# Shaping a nanobody against an SCP domain protein

A tryptophan in a loop, just ahead of a β-strand with backbone groups available for pairing, marked this site on the SCP domain-containing protein of Moritella yayanosii.

Target: MLLVSAVAPVVWDEQLQQSAYAHSQNMAAGDYFNHRDKQGHRVGERTYAAGYNWRAAGENIAAGQLEASVVIQGWLGSKGHCLNIMDAEYSQMGMAPYTNKNSYYGIYWTQVLATPL

Starting nanobody: QVQLVESGGGSVQAGGSLRLSCAASGSTISNYDMAWFRQAPGKGREGVAVIVANIPYGDAVKGRFTISQDNAKNTLYLQMNSLKPEDTAMYYCAADLREDKNKVSRYPSYFSYWGQGTQVTVSS

The predicted pose of the binder on its target:
Amino acid sequence: MLLVSAVAPVVWDEQLQQSAYAHSQNMAAGDYFNHRDKQGHRVGERTYAAGYNWRAAGENIAAGQLEASVVIQGWLGSKGHCLNIMDAEYSQMGMAPYTNKNSYYGIYWTQVLATPL
Amino acid sequence: QVQLVESGGGSVQAGGSLRLSCAASGSTISNYDMAWFRQAPGKGREGVAVIVANIPYGDAVKGRFTISQDNAKNTLYLQMNSLKPEDTAMYYCAADLREDKNKVSRYPSYFSYWGQGTQVTVSS
């Protein structure tokens, strides 16, 4: 388990949330689980398309968990995901699930962290 | 490994224009996040412009510089207009392999490959 110091809180951003929602929806509808979507786009392209002019952007994804608290605890327990969350370069975030009962995992989660230009 | 060589620098009067080129070899630039950075004497490297999501603008010079690339020529460009003396710096081309990464960045630490730079000097 990674022990981390307190970092400055990130602020919720609606454009990052919209980007997160769209990626969760695409993963659920397309039945895939990857940072790179079917158009070959990563978090940078998606956040920019949502209107967010990033200086830096990062993404955590999860699938199968039914509640956000479980997802966040899982990410905090994973070294790579925890380091992404705790990166002092980010000042804002958004997060969203999407449910598709016909998909392999049923529910998909995306968190987008970023700092603006 | 990709190798990057900048060209097109030189001296120009304030208000003038230059176009920088970054010729790449050893790998196809379409597989990389590409960027221009600059460094004035005594300062750190700062991001000028990136192509990471087909985003064609820079941090410090918004509206005056335009980044583009020509994949057929394996070359990255920086069109620099309305140059000012404060644009005087060494300009560097930078690249990082576009893998299934969960992040993108305009910070210099994100980029693994660098050219040797081309000097731009803008006189008043």
């Amino acid at each position: 388990m990674l022990l981390v110091s307190a970092v400055a809180p990130v602020v919720w951003d609606e454009q990052l949330q919209q980007s997160a929602y769209a990626h969760s929806q695409n993963m659920a509808a397309g039945d895939y689980f990857n940072h790179r979507d079917k158009q070959g786009h990563r978090v940078g392209e998606r956040t920019y398309a949502a209107g967010y002019n990033w200086r830096a952007a990062g993404e955590n994804i999860a699938a199968g968990q039914l509640e956000a608290s479980v997802v966040i605890q899982g990410w905090l327990g994973s070294k790579g995901h925890c380091l992404n969350i705790m990166d002092a370069e980010y000042s804002q975030m958004g997060m969203a699930p999407y449910t598709n009962k016909n998909s392999y995992y049923g529910i998909y989660w995306t968190q987008v962290l970023a700092t603006p230009l | 490994q990709v190798q990057l060589v900048e060209s097109g620098g030189g001296s120009v009067q304030a208000g003038g224009s230059l176009r920088l080129s970054c010729a790449a070899s050893g790998s196809t630039i379409s597989n990389y996040d590409m960027a221009w950075f600059r460094q004035a004497p005594g300062k750190g490297r700062e991001g000028v412009a990136v192509i990471v999501a087909n985003i064609p603008y820079g941090d410090a010079v918004k509206g005056r510089f335009t980044i583009s690339q020509d994949n057929a020529k394996n070359t990255l460009y920086l069109q620099m207009n309305s140059l000012k003396p404060e644009d005087t710096a060494m300009y560097y081309c930078a690249a990082d392999l576009r893998e299934d990464k969960n992040k993108v960045s305009r910070y210099p630490s994100y980029f693994s490959y660098w050219g040797q730079g081309t000097q731009v000097t803008v006189s008043s």

All structures and outcomes here were computed, and none was tested experimentally. Numbering is sequential along each chain, not by an antibody scheme.

Initially, the binder's CDR3 loop ran along that strand, with Asn102, Val104 and Arg106 making backbone hydrogen bonds to target Glu59, Ala57 and Arg55. Binder Val52, Val104 and Arg106 surrounded the tryptophan, Trp54, while Asp33 in CDR1 formed a salt bridge with target Arg42.

## Variant 1

Mutating Tyr57 to Arg and Asp100 to Glu was predicted to diminish binding relative to the starting baseline. In CDR2, Arg57 still lay against target Tyr48 and added a hydrogen bond to target Asn53. In CDR3, however, the longer Glu100 lost the salt bridge to target Arg36, which may have outweighed that gain.

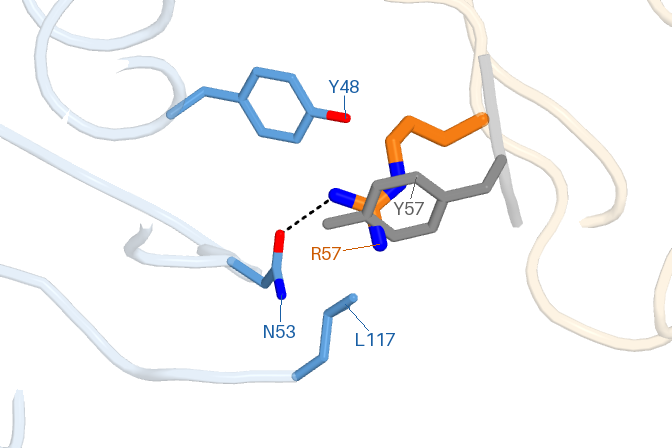
Tyr57 to Arg near target Tyr48 and Asn53, with the old side chain gray, the new one orange and target residues blue. Here and below, any dashes link polar atoms that lie close in one sampled model; the discussion ignores those that don't recur across predictions.

## Variant 2

Ala53 to Asp with Ser105 to Asp was predicted to be severely damaging, leaving no reliable binding pose. Binder Ala53 had rested against target Glu45, while Ser105 had only grazed the strand. Repulsion from Glu45 was plausible, but either aspartate could have been responsible.

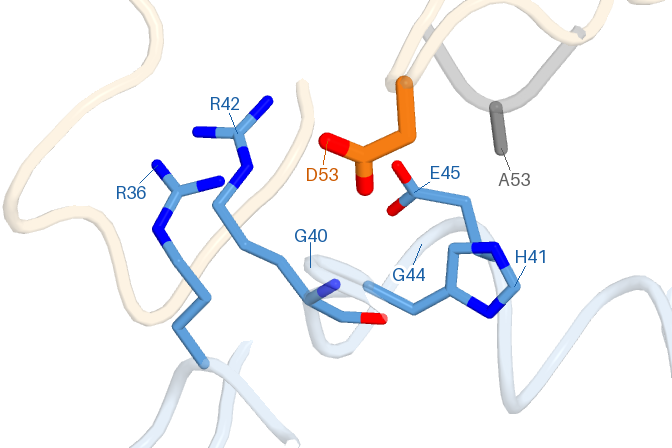
Ala53 to Asp, overlaid on the baseline pose near target Arg42 and Glu45.

## Variant 3

The modelled interface deteriorated sharply with Val52 to Tyr, Asp59 to Gln, Asp100 to Tyr and Tyr107 to Asn. Tyr52 kept target Trp54 and reached Glu45, but the other mutations gave up contact with target Leu117, the Arg36 salt bridge and packing against Arg55 and Ala56. New CDR3 contacts with target Glu89 and Tyr90 apparently could not compensate.

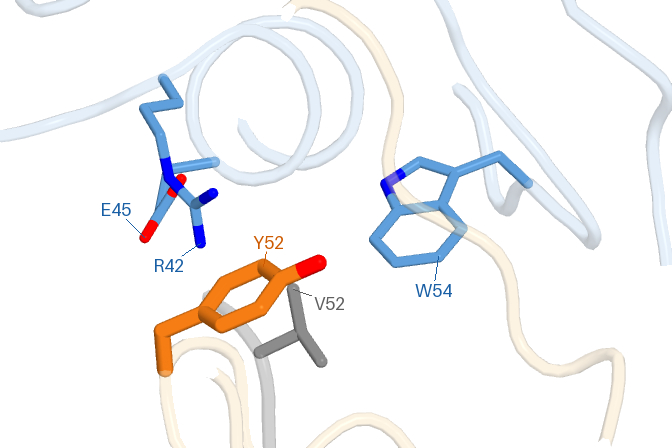
Val52 to Tyr beside target Glu45 and Trp54.

## Variant 4

Ala53 to Ser and Ile55 to Pro had a negative predicted effect. Ser53 still met target Glu45, and binder position 55 made no lasting contact either way. Binder Tyr57 lost its hold on target Tyr48, perhaps because proline reshaped CDR2.

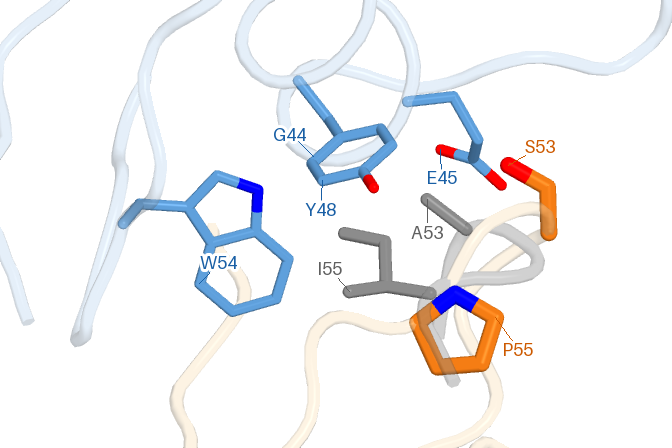
Ala53 to Ser and Ile55 to Pro near target Glu45 and Tyr48.

## Variant 5

Val52 to Ala with Ser105 to Tyr was predicted to diminish binding greatly. The nanobody could no longer be placed with confidence. Alanine may have covered target Trp54 less well than valine, or tyrosine may have crowded the strand that serine had only brushed.

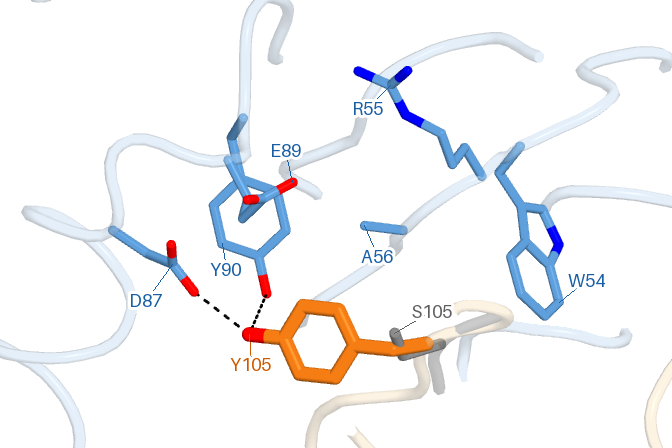
Ser105 to Tyr with target Trp54, Arg55 and Ala56.

## Variant 6

Val104 to Ile and Arg106 to Ile were predicted to be tolerated, but brought no gain and were not kept. Both preserved their backbone bonds to the strand. Ile104 lost packing against target Gly44 and Ala57, and Ile106 lost target Trp54 and Leu117, possibly offset by new packing from binder Val52 and Ser105.

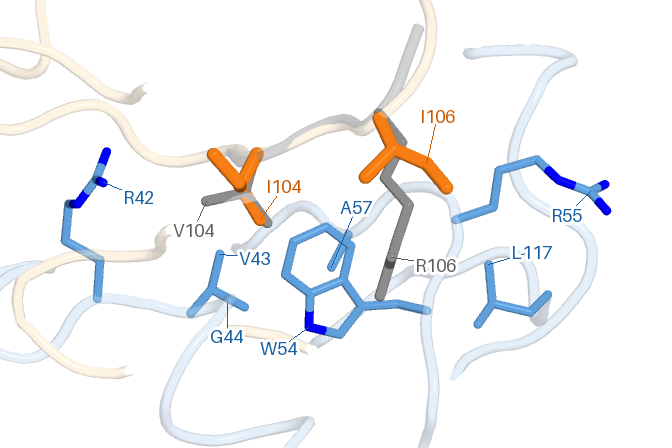
Val104 to Ile and Arg106 to Ile along target Trp54, Arg55 and Ala57.

## Variant 7

Arg98 to Asn with Lys103 to Trp was predicted to boost binding, and this CDR3 pair entered the baseline. Arg98 had sat near target Arg42, another positive charge, whereas neutral Asn98 hydrogen-bonded to target Arg36. Trp103 exchanged a salt bridge with target Asp87 for a backbone hydrogen bond to Arg42. Relief of repulsion was a likely contributor, though neither mutation was tested alone.

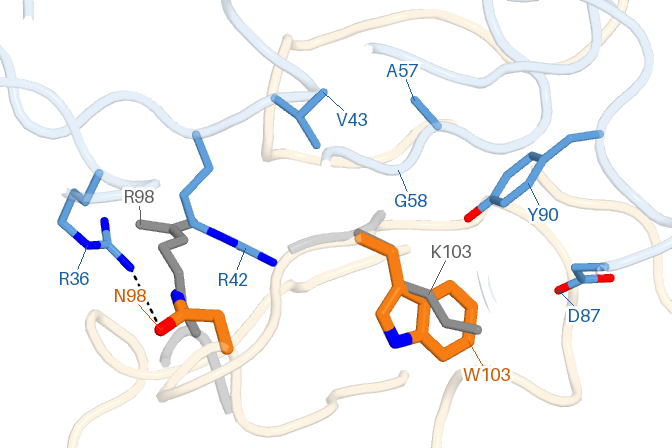
Lys103 to Trp and Arg98 to Asn near target Arg36, Arg42 and Asp87.

## Variant 8

Against the new baseline, the predicted effect of Asn54 to Val and Arg106 to Ile was negative. Val54 replaced a residue with no stable contact but only skimmed target Tyr48. That seemed a poor return for Ile106 giving up target Trp54 and Leu117.

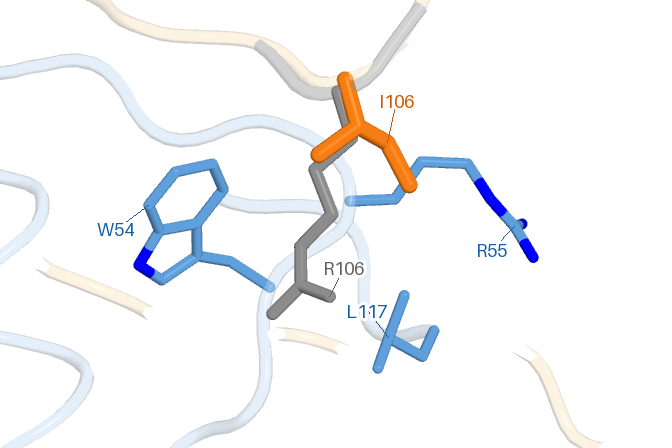
Arg106 to Ile beside target Trp54, Arg55 and Leu117.

## Variant 9

Pro56 to Ser with Arg106 to Ile was predicted to be tolerated, leaving the baseline unchanged. Ser56, like proline, made no stable contact, and Ile106 again held only target Arg55. Nearby, binder Ala53 reached target Trp54 and binder Asn54 replaced Ile55 against target Tyr48, so gains and losses may have balanced.

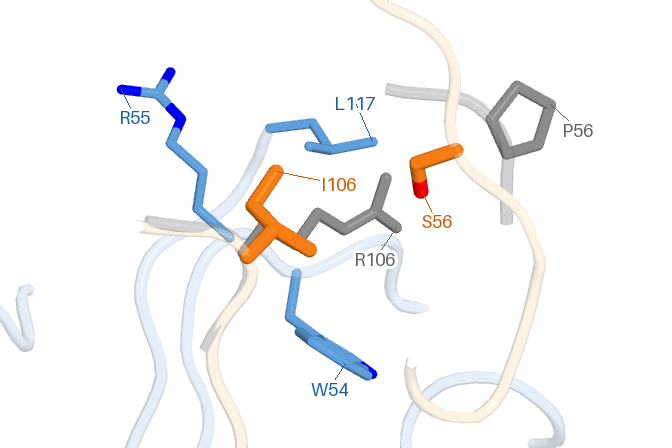
Arg106 to Ile and Pro56 to Ser with target Trp54, Arg55 and Leu117.

## Variant 10

The modelled interface improved with Ala53 to Gly, Asn54 to Val, Pro56 to Ser and Asn98 to Pro, all of which were carried forward. Gly53 largely released target Glu45, while Val54 now settled against target Glu45 and Tyr48, and Ser56 brushed target Leu117. Pro98 traded the hydrogen bond to target Arg36 for packing against Arg42. More flexible neighbours may have helped Val54 fit, but individual contributions remained unresolved.

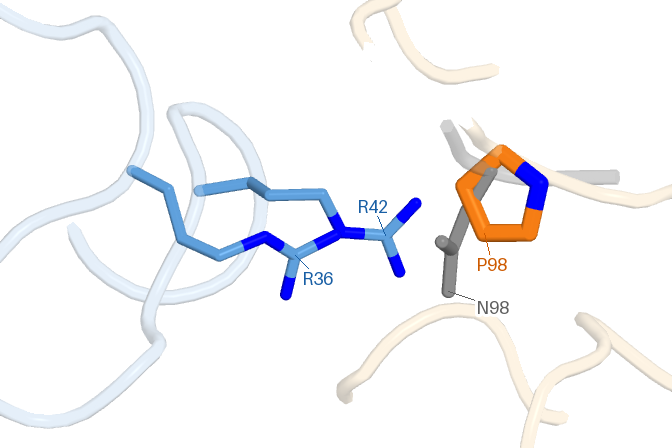
Asn98 to Pro near target Arg36 and Arg42.

## Variant 11

Combining Val54 to Pro, Ser56 to Asp, Asn102 to Tyr and Arg106 to Tyr was predicted to be highly damaging. No dependable pose emerged. The replaced residues had engaged both the target helix, at Glu45 and Tyr48, and the strand, at Arg55 and Glu59, so no single cause could be identified.

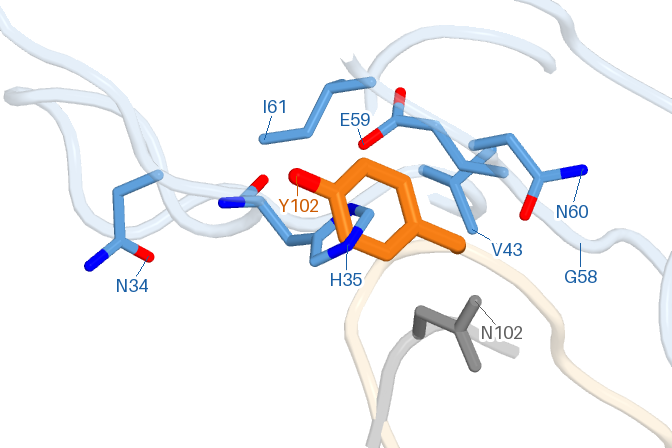
Asn102 to Tyr, overlaid on the baseline pose near target His35 and Glu59.

## Variant 12

Val52 to Ile and Asn102 to Phe were predicted to diminish binding. Ile52 retained contact with target Trp54. Phe102 kept target His35 and reached Asn84, but its ring could not reproduce asparagine's side-chain hydrogen bond to the target's Glu59 backbone. That loss may have mattered, as may binder Arg106 losing its bond to the Trp54 backbone.

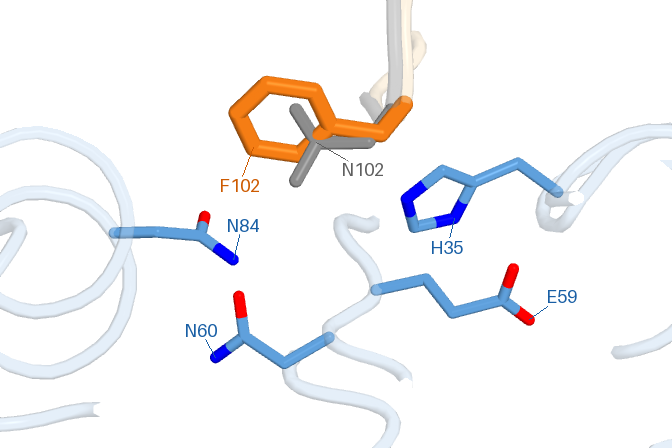
Asn102 to Phe among target His35, Glu59 and Asn84.

## Variant 13

The predicted effect of Val104 to Trp with Tyr110 to Gln was strongly negative, and the pose became uncertain. Val104 had nestled against target Trp54 and Ala57, where an indole probably would not fit. Tyr110 had only grazed target Arg42, though it might have supported CDR3 itself.

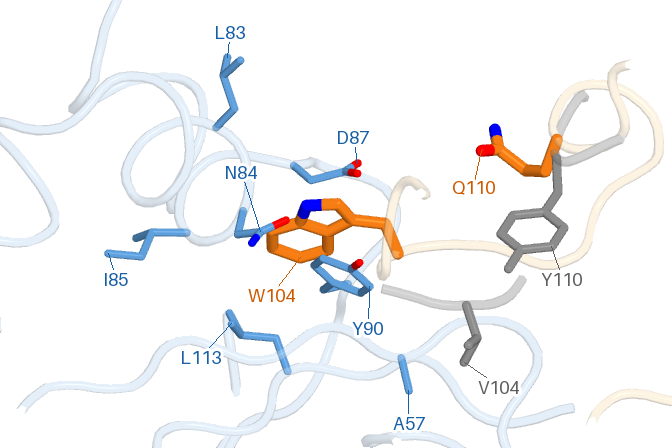
Val104 to Trp and Tyr110 to Gln, overlaid on the baseline pose with target Ala57, Asp87 and Tyr90.

## Variant 14

With Asp33 to Tyr and Tyr110 to Leu, the modelled interface deteriorated severely. No convincing pose remained. Removing the charge that had paired with target Arg42 offered a simple explanation, although binder Tyr110, which lightly touched that arginine, was also replaced in the preceding variant.

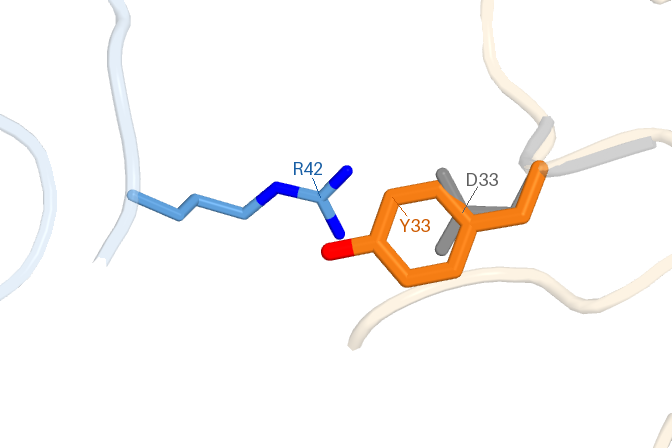
Asp33 to Tyr, overlaid on the baseline pose beside target Arg42.

## Variant 15

Gly53 to Glu with Arg106 to Ile was predicted to be advantageous and became the baseline. Where glycine had made little contact, Glu53 lay against target Arg42, Gly44 and Glu45 and hydrogen-bonded to their backbone. Exposed amides at the start of a helix suit a carboxylate, which the shorter aspartate in variant 2 may have been unable to deliver. Ile106 kept its backbone bond to target Arg55 but lost Asn53 and Trp54. It had accompanied no earlier gain, making Glu53 the likelier, though unproven, contributor.

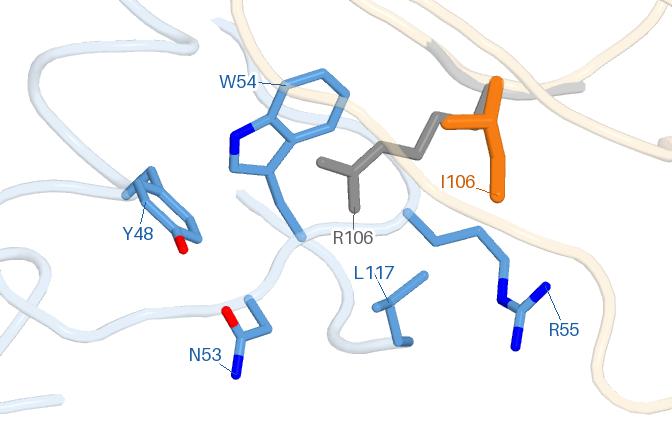
Arg106 to Ile near target Asn53, Trp54 and Arg55.

## Variant 16

Glu53 to Trp and Val104 to Ile were predicted to diminish binding sharply. Trp53 touched target Glu45 and Tyr48 but lost the hydrogen bonds at the helix start. Ile104 kept its strand pairing but ceased packing against target Val43, Gly44 and Ala57. Its tolerance in variant 6 suggested that losing glutamate cost more.

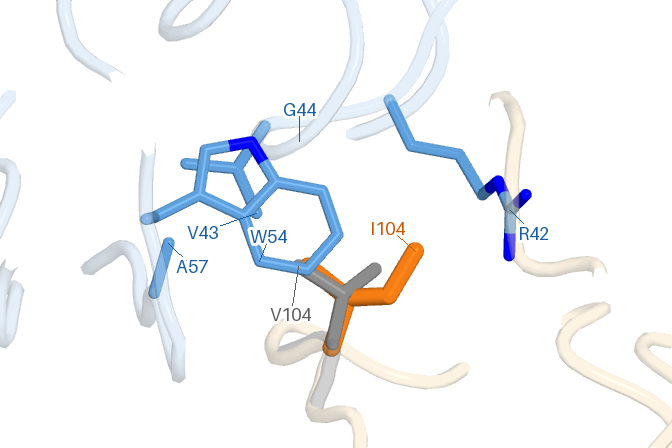
Val104 to Ile among target Val43, Gly44, Trp54 and Ala57.

## Variant 17

Asn102 to Gly with Tyr107 to Arg was predicted to be damaging. Glycine preserved backbone pairing with target Glu59 but lost the side-chain bond and contact with target His35. Arg107 formed a salt bridge with target Glu89 while giving up tyrosine's packing against target Arg55. The new charge pair apparently did not repay those losses.

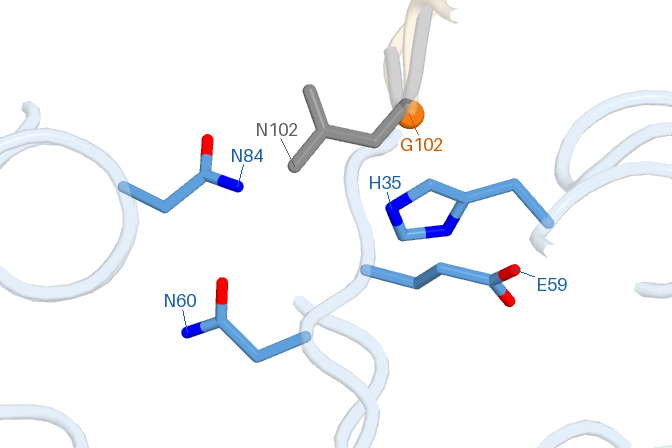
Asn102 to Gly near target His35 and Glu59.

## Variant 18

The modelled interface deteriorated with Asp100 to Glu and Asn102 to Tyr. Neither acid at binder position 100 made a lasting contact. Tyr102 reached target Asn84 and the Gly80 backbone but, like phenylalanine, lost the side-chain bond to target Glu59, again suggesting that this bond mattered more than extra surface.

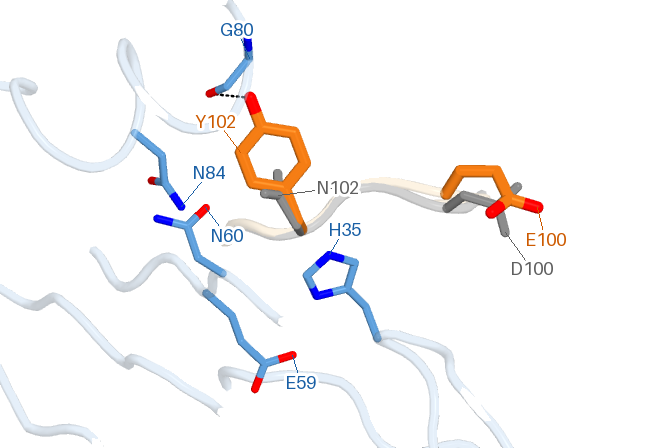
Asn102 to Tyr and Asp100 to Glu with target His35, Glu59, Gly80 and Asn84.

## What the target wants from a binder

The best design was variant 15, predicted to bind far better than the start. It carried Ala53 to Glu, Asn54 to Val, Pro56 to Ser, Arg98 to Pro, Lys103 to Trp and Arg106 to Ile.

Final nanobody: QVQLVESGGGSVQAGGSLRLSCAASGSTISNYDMAWFRQAPGKGREGVAVIVEVISYGDAVKGRFTISQDNAKNTLYLQMNSLKPEDTAMYYCAADLPEDKNWVSIYPSYFSYWGQGTQVTVSS

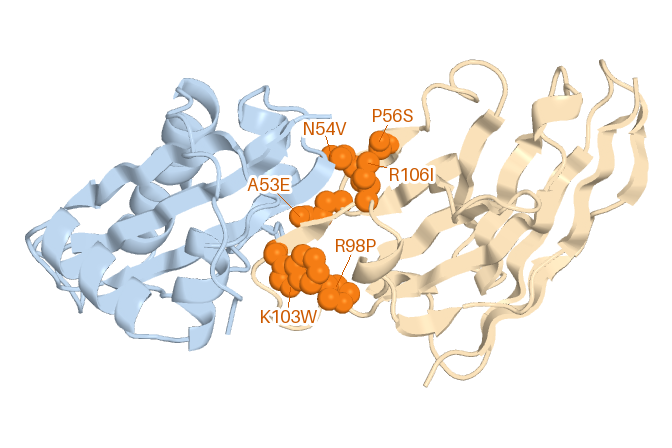
The final complex, with the target pale blue, the binder pale orange and side chains differing from the start as orange spheres.

The predictions favored a CDR3 backbone paired with target Arg55, Ala57 and Glu59. Along it, they preferred a hydrogen-bonding Asn102, a compact Val104 and an aromatic Tyr107, while position 106 accepted arginine or isoleucine. In CDR2, they favored small hydrophobic residues at 52 and 54 against target Trp54 and Tyr48, with Glu53 reaching the helix backbone. Around target Arg42, they favored an acidic binder Asp33 and an uncharged residue at 98.

Because mutations always came in groups, the features to avoid remained inferences: aromatic rings or glycine at binder position 102, tryptophan at 53 or 104, aspartate or tyrosine at 105, positive charge at 98, and replacement of Asp33 or Tyr110.